Biochemist: A tyrosine, flanked by an arginine and a leucine, stands out on one strand of our target, the small ribosomal subunit protein eS7A.

The target sequence is MSAPQAKILSQAPTELELQVAQAFVELENSSPELKAELRPLQFKSIREIDVAGGKKALAIFVPVPSLAGFHKVQTKLTRELEKKFQDRHVIFLAERRILPKPSRTSRQVQKRPRSRTLTAVHDKILEDLVFPTEIVGKRVRYLVGGNKIQKVLLDSKDVQQIDYKLESFQAVYNKLTGKQIVFEIPSETH

The starting minibinder is QISLEIEVFTPYGYYYIYTENGQVTFYLYDRNGNLLSREVFDEEIYEEIEEEFEELIEEILEQ

Co-folded model of the target and the binder:
Amino acid sequence: MSAPQAKILSQAPTELELQVAQAFVELENSSPELKAELRPLQFKSIREIDVAGGKKALAIFVPVPSLAGFHKVQTKLTRELEKKFQDRHVIFLAERRILPKPSRTSRQVQKRPRSRTLTAVHDKILEDLVFPTEIVGKRVRYLVGGNKIQKVLLDSKDVQQIDYKLESFQAVYNKLTGKQIVFEIPSETH
Amino acid sequence: QISLEIEVFTPYGYYYIYTENGQVTFYLYDRNGNLLSREVFDEEIYEEIEEEFEELIEEILEQ
Repeated sequence: MSAPQAKILSQAPTELELQVAQAFVELENSSPELKAELRPLQFKSIREIDVAGGKKALAIFVPVPSLAGFHKVQTKLTRELEKKFQDRHVIFLAERRILPKPSRTSRQVQKRPRSRTLTAVHDKILEDLVFPTEIVGKRVRYLVGGNKIQKVLLDSKDVQQIDYKLESFQAVYNKLTGKQIVFEIPSETH
Repeated sequence: QISLEIEVFTPYGYYYIYTENGQVTFYLYDRNGNLLSREVFDEEIYEEIEEEFEELIEEILEQ
């Protein structure tokens, strides 16, 4: 019933985007429990990102207003997509705009909303990556020689759903932001 | 809400930034470990200046 292009917001979809859109249509039609939740969902674009060990990550970018709808089905949708694309880890990210920092010489520039700053968008990318796990803290160490080590501390609740993809998340975050991160699951005693 | 801990090792000294109870505390130490300054901000204010602070750190470490 639905054409694959009905699932894509791009005017010029890639072959990969069409293949994933076709998978959405097939799941919508073959899975009665997902049909109502998948029907209104559309994605913007897909980036394929290389990860260590021969794996690739499919980063599916969705509209911010649609993110909650994706969250409702994300676990099942991820499982089904990873079955169809077996050598890839599937990741959903909301596409957000970053406004540039005002020039130091500008005296009457309208203040940016915090949600549009580089730091805020990069933090939201981290939250999207680890869903349904939550971030409980960050530790950042700046070293002589310009090295920056950033540890992102995850809540242990639900972490088993995503812990097989942590390397993919690190690679995707680095590709999108240029920042190096390491995920850590803090134990209760250490 | 999220705990934050930042350590900056420079040739001239050491910065330590720590969040707790909605506040962000900056400690600055010299090379000998003596405390040079301590400043406290509300966490909300730190979020407003975070980008400027990170740029300053990167400038310091490039030297």

Structural biologist: That is Y142, and every residue we number above 100 is the target's. All structures and outcomes here are computed predictions of the interface, not measurements. The starting binder cannot be placed reliably, so it has no contacts to describe.

Biochemist: Round one pairs I6->F, in the binder's first strand, with E44->K in its helix. Is predicted binding tightened or loosened?

Structural biologist: Loosened, by the look of it. The placement remains uncertain, so contacts offer no explanation. We keep the start.

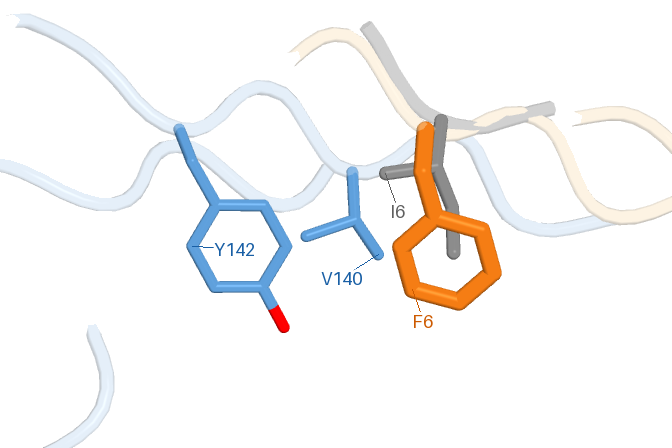
I6->F near target V140 and Y142, with the old side chain gray, the new one orange and target residues blue. Dashes in these pictures mark polar contacts in a single prediction; the text goes by what most predictions agree on, which may be fewer bonds.

Biochemist: Could Y15->L in the second strand, with L61->M in the helix, give that unplaced binder a tighter hold?

Structural biologist: Yes, a tighter predicted hold, and this becomes the running best. The binder now docks convincingly, with M61 against the target's Y142 and L143, while L15 makes no consistent contact. Flexible methionine may suit that hydrophobic patch, but neither mutation is isolated.

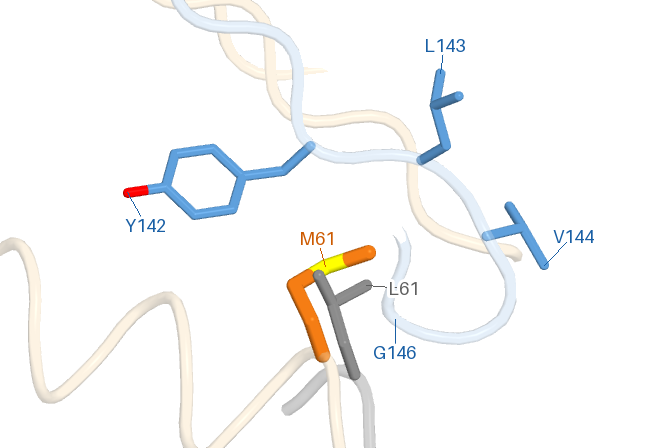
L61->M with target Y142, L143, V144 and G146.

Biochemist: E43, in the helix, has no lasting contact with the target. Evaluate E43->R: better binder, worse or equivalent?

Structural biologist: A far better binder in the prediction, so it is carried forward. R43 has no lasting contact either, leaving the gain unexplained. Conceivably a positive charge eases repulsion within this glutamate-rich helix.

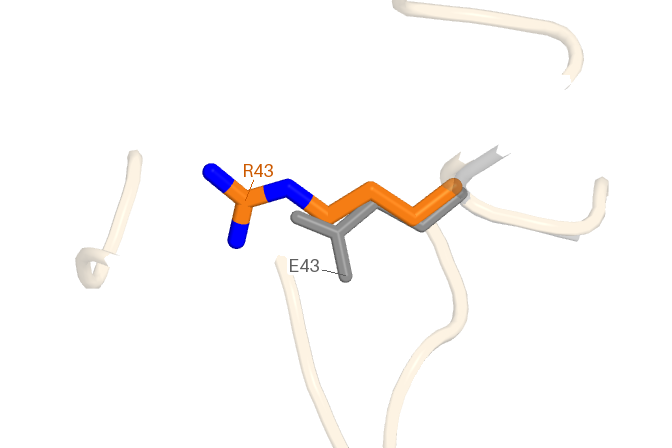
E43->R, with no target residue near enough to draw.

Biochemist: Y16 and E20, in the second strand, also stay clear of the target. Can you tell me whether Y16->E with E20->M improves or worsens binding?

Structural biologist: The pair worsens predicted binding greatly, and the docking becomes unreliable. With no direct contact at stake, I suspect an effect on the binder's own fold.

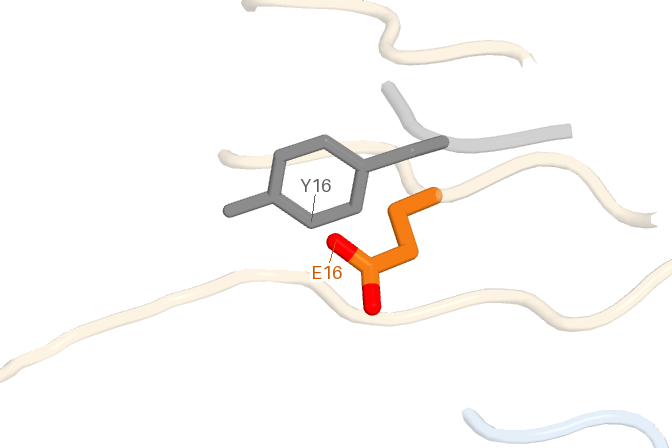
Y16->E, with no target residue in range.

Biochemist: E50, in the helix, forms a salt bridge with target R114 and touches T119, but lies near the like-charged D123. Is the E50->R variant worse than the running best?

Structural biologist: No, they're predicted to be comparable, and we keep E50. Arginine still touches T119 and bridges to D123, but sits near the positive K138. It seems to trade one attraction and repulsion for another. M61 also gains a backbone hydrogen bond with G146.

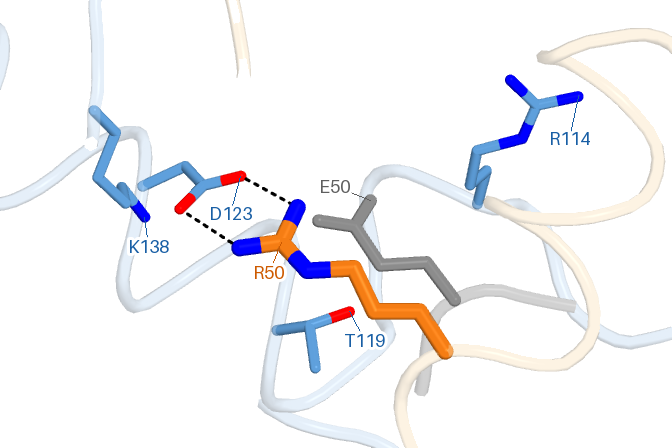
E50->R among target R114, T119, D123 and K138.

Biochemist: T10, in the first strand, only grazes target V144. Tell me what T10->P does to affinity.

Structural biologist: It lowers predicted affinity sharply, and the binder loses its defined position. Proline lacks an amide hydrogen and restricts the backbone, so it probably distorts a strand that pairs with the target's.

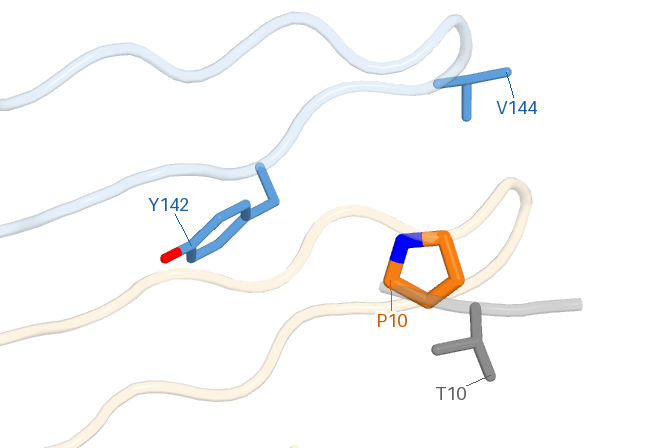
T10->P near target Y142 and V144.

Biochemist: I2, in the opening loop, rests on target I135 and G137, and I57, in the helix, on Y142. With I2->Q and I57->P, is binding tightened or loosened?

Structural biologist: Much loosened, going by the prediction, with no trustworthy docking left. Glutamine makes a hydrophobic contact polar, and proline may kink the helix. Either could be responsible.

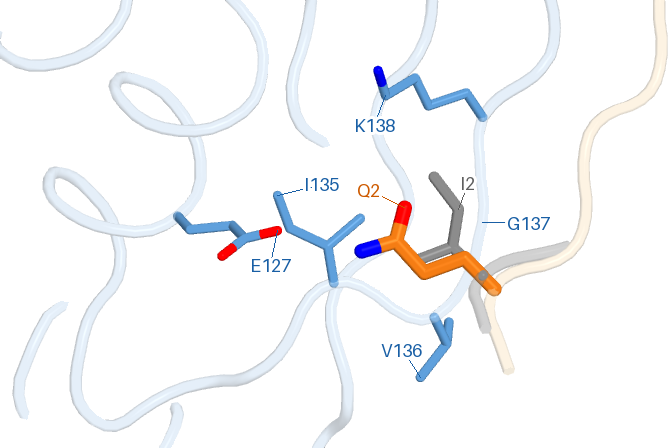
I2->Q near target E127 and I135 through K138.

Biochemist: In the first strand, I6 contacts target V140 and Y142. F9 lies against R141 and L143, with backbone hydrogen bonds to Y142 and V144. Could I6->L with F9->H give a tighter hold?

Structural biologist: No, a far looser modelled hold. Both side chains keep their partners, and P11 and E58 even gain contacts, but H9 loses the backbone bond to V144. Histidine may be too polar beside L143, or leucine may suit the strand less than branched isoleucine.

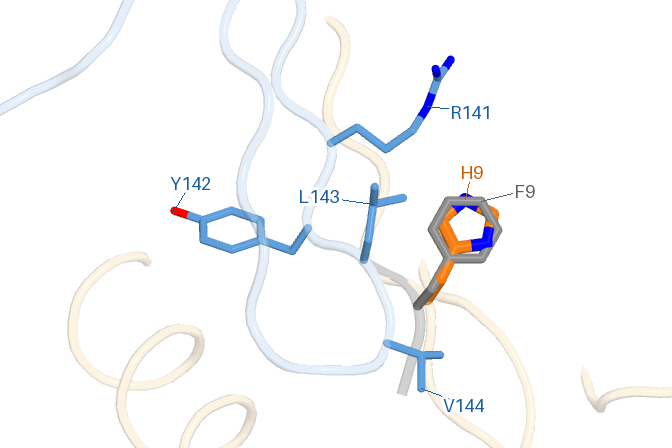
F9->H with target R141, Y142, L143 and V144.

Biochemist: E7, in that strand, bonds to the backbone of target V140 and Y142 and forms a salt bridge with R141. E51, in the helix, bridges to R112 and bonds to L118's backbone. Evaluate E7->Q with E51->Q.

Structural biologist: A worse binder, as computed. Q7 keeps the strand pairing and hydrogen-bonds to R141, and Q51 bonds along T117 to T119. But the salt bridges go, as does E52's contact with K101. Neutral amides are probably poor substitutes for acids on this basic surface.

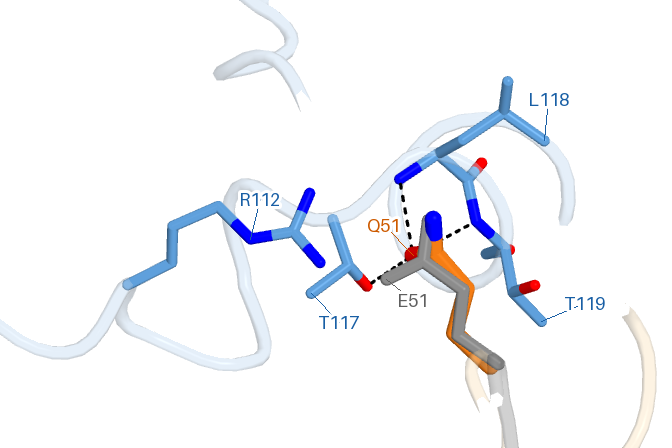
E51->Q with target R112, T117, L118 and T119.

Biochemist: L4, in the first strand, leans on target K138, and P11, in a loop, brushes V144. Does L4->F with P11->K improve or worsen binding?

Structural biologist: Neither; the prediction looks neutral, so we keep neither. F4 only skims K138, and K11 still brushes V144. S3 loses its backbone bond to V136 and E52 its contact with K101, apparently at little net cost.

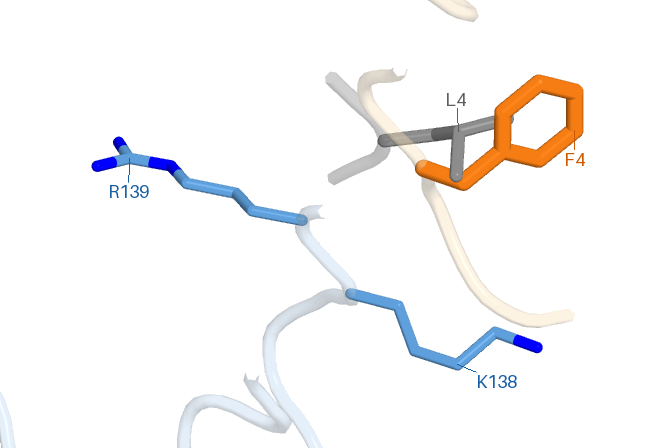
L4->F beside target K138 and R139.

Biochemist: In the helix, E48 just reaches target R114, and M61 covers Y142 and L143. Is the variant with E48->I and M61->G worse than the running best?

Structural biologist: Yes, predicted to be far worse, and it cannot be placed with confidence. Glycine removes the hydrophobic side chain and tends to weaken helices, though losing an acid near R114 may also matter.

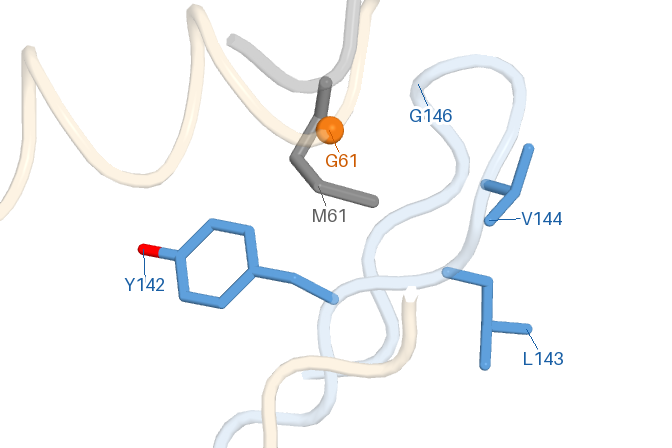
M61->G with target Y142, L143, V144 and G146.

Biochemist: Now L4->F, at target K138, comes with E58->D in the helix, where glutamate forms a salt bridge with K148. Tell me what they do to affinity.

Structural biologist: They leave predicted affinity about unchanged, and the running best stands. F4 again skims K138, and S3 loses its bond to V136. The shorter D58 misses K148 and grazes Y142. New contacts may compensate: E47 bridges to R114, and I2 reaches D123 and K138.

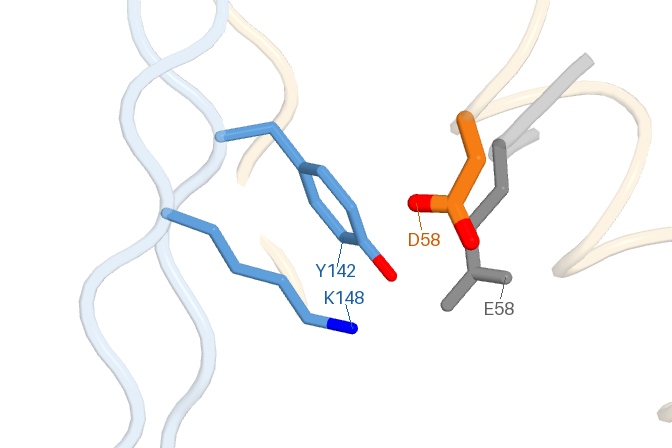
E58->D near target Y142 and K148.

Biochemist: E54, in the helix, hydrogen-bonds to target T119, and E58 has its bridge to K148. With E54->F and E58->Y, is binding tightened or loosened?

Structural biologist: Greatly loosened in the model, and the docking turns uncertain. Losing the K148 bridge was tolerated in the previous round, so I suspect aromatic bulk, lost negative charge or the missing T119 bond.

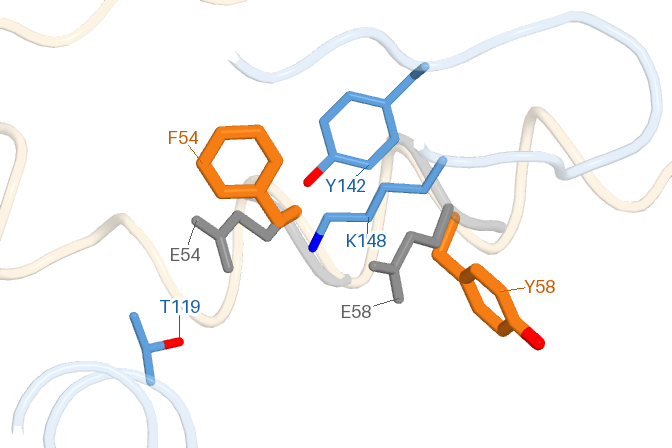
E54->F and E58->Y with target T119, Y142 and K148.

Biochemist: Could E20->M alone, at that second-strand position away from the target, give a tighter hold?

Structural biologist: No, the predicted hold stays similar, and E20 remains. M20 makes no consistent contact either. That points to Y16->E as the trouble in round four, alone or in combination.

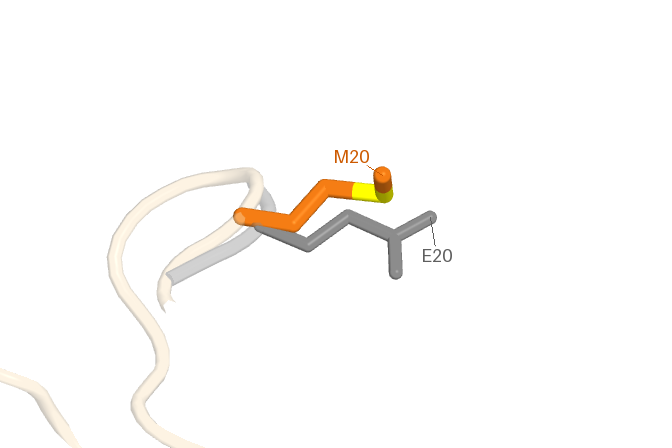
E20->M, with no target residue close enough to show.

Biochemist: Y18, on the same strand, has no regular partner on the target. Evaluate Y18->L.

Structural biologist: A worse binder, by prediction. L18 stays off the target too, yet the interface shifts: I6 leaves V140, while P11, E58 and M61 gain contacts. The tyrosine may support the binding strand from within the fold.

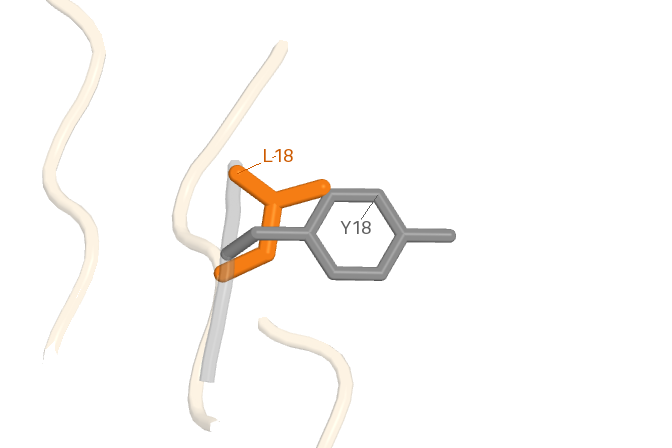
Y18->L, with no target residue near enough to appear.

Biochemist: S3, in the opening loop, makes backbone hydrogen bonds with target V136 and K138. E50 still sits by R114, T119 and D123. Does S3->P with E50->R improve or worsen binding?

Structural biologist: It improves predicted binding greatly, and both mutations are kept. P3 gives up the V136 bond, keeps the one to K138, and nestles against V136 and G137. R50 bridges to D123, still near K138. Elsewhere, E44 bridges to R114, I2 reaches D123, and P11 settles on V144. Since E50->R alone was neutral, proline seems to make the difference, perhaps by stiffening the loop, though it may need the arginine.

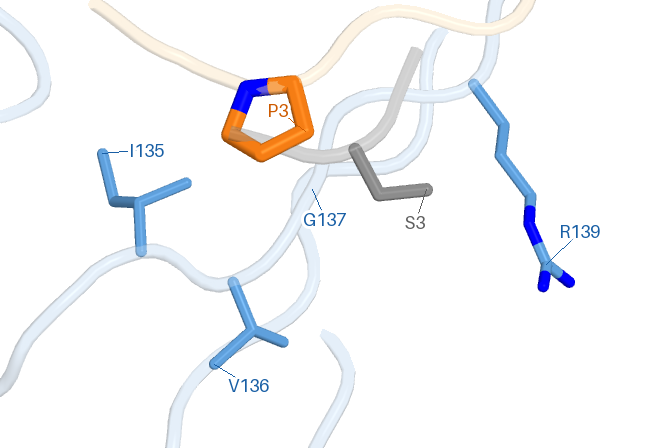
S3->P with target I135, V136, G137 and R139.

Biochemist: Which design is best overall?

Structural biologist: That last one, carrying S3->P, Y15->L, E43->R, E50->R and L61->M. Its predicted interface is confident and ranks far above the start.

Its sequence is QIPLEIEVFTPYGYLYIYTENGQVTFYLYDRNGNLLSREVFDREIYEEIREEFEELIEEIMEQ

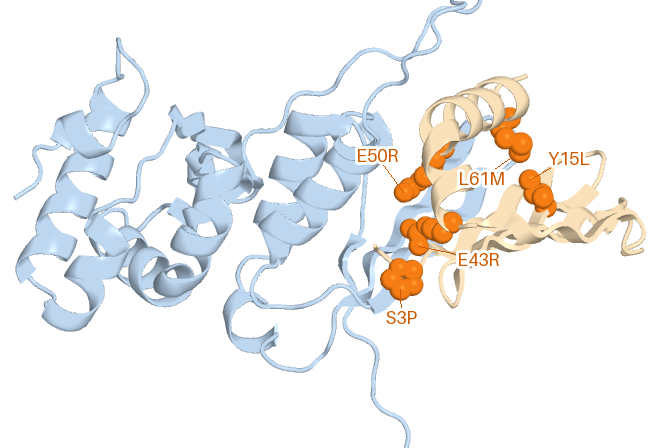
The final complex, with the target pale blue, the binder pale orange and side chains changed from the start as orange spheres.

Biochemist: So what does this target want?

Structural biologist: The predictions favor a binder that extends the target's sheet, with positions 3, 5, 7 and 9 bonding to the backbone of K138, V140 and Y142. Hydrophobic side chains surround that pairing: I6, V8, I57 and M61 against Y142, F9 and M61 against L143, and I2 and P3 over I135 to G137.

They also favor acids facing the target's basic residues: E5 at R139, E7 at R141, E44 at R114, E51 and E52 at R112, E55 at K101 and, less critically, E58 at K148. Arginine is favored at 43, off the interface, and at 50 alongside P3.

They disfavor proline at 10 and replacing Y18 with leucine or, probably, Y16 with glutamate. On the weaker evidence of paired mutations, avoid polar residues at 2 and 9, proline or glycine in the helix, aromatics at 54 and 58, and neutralizing E7 and E51.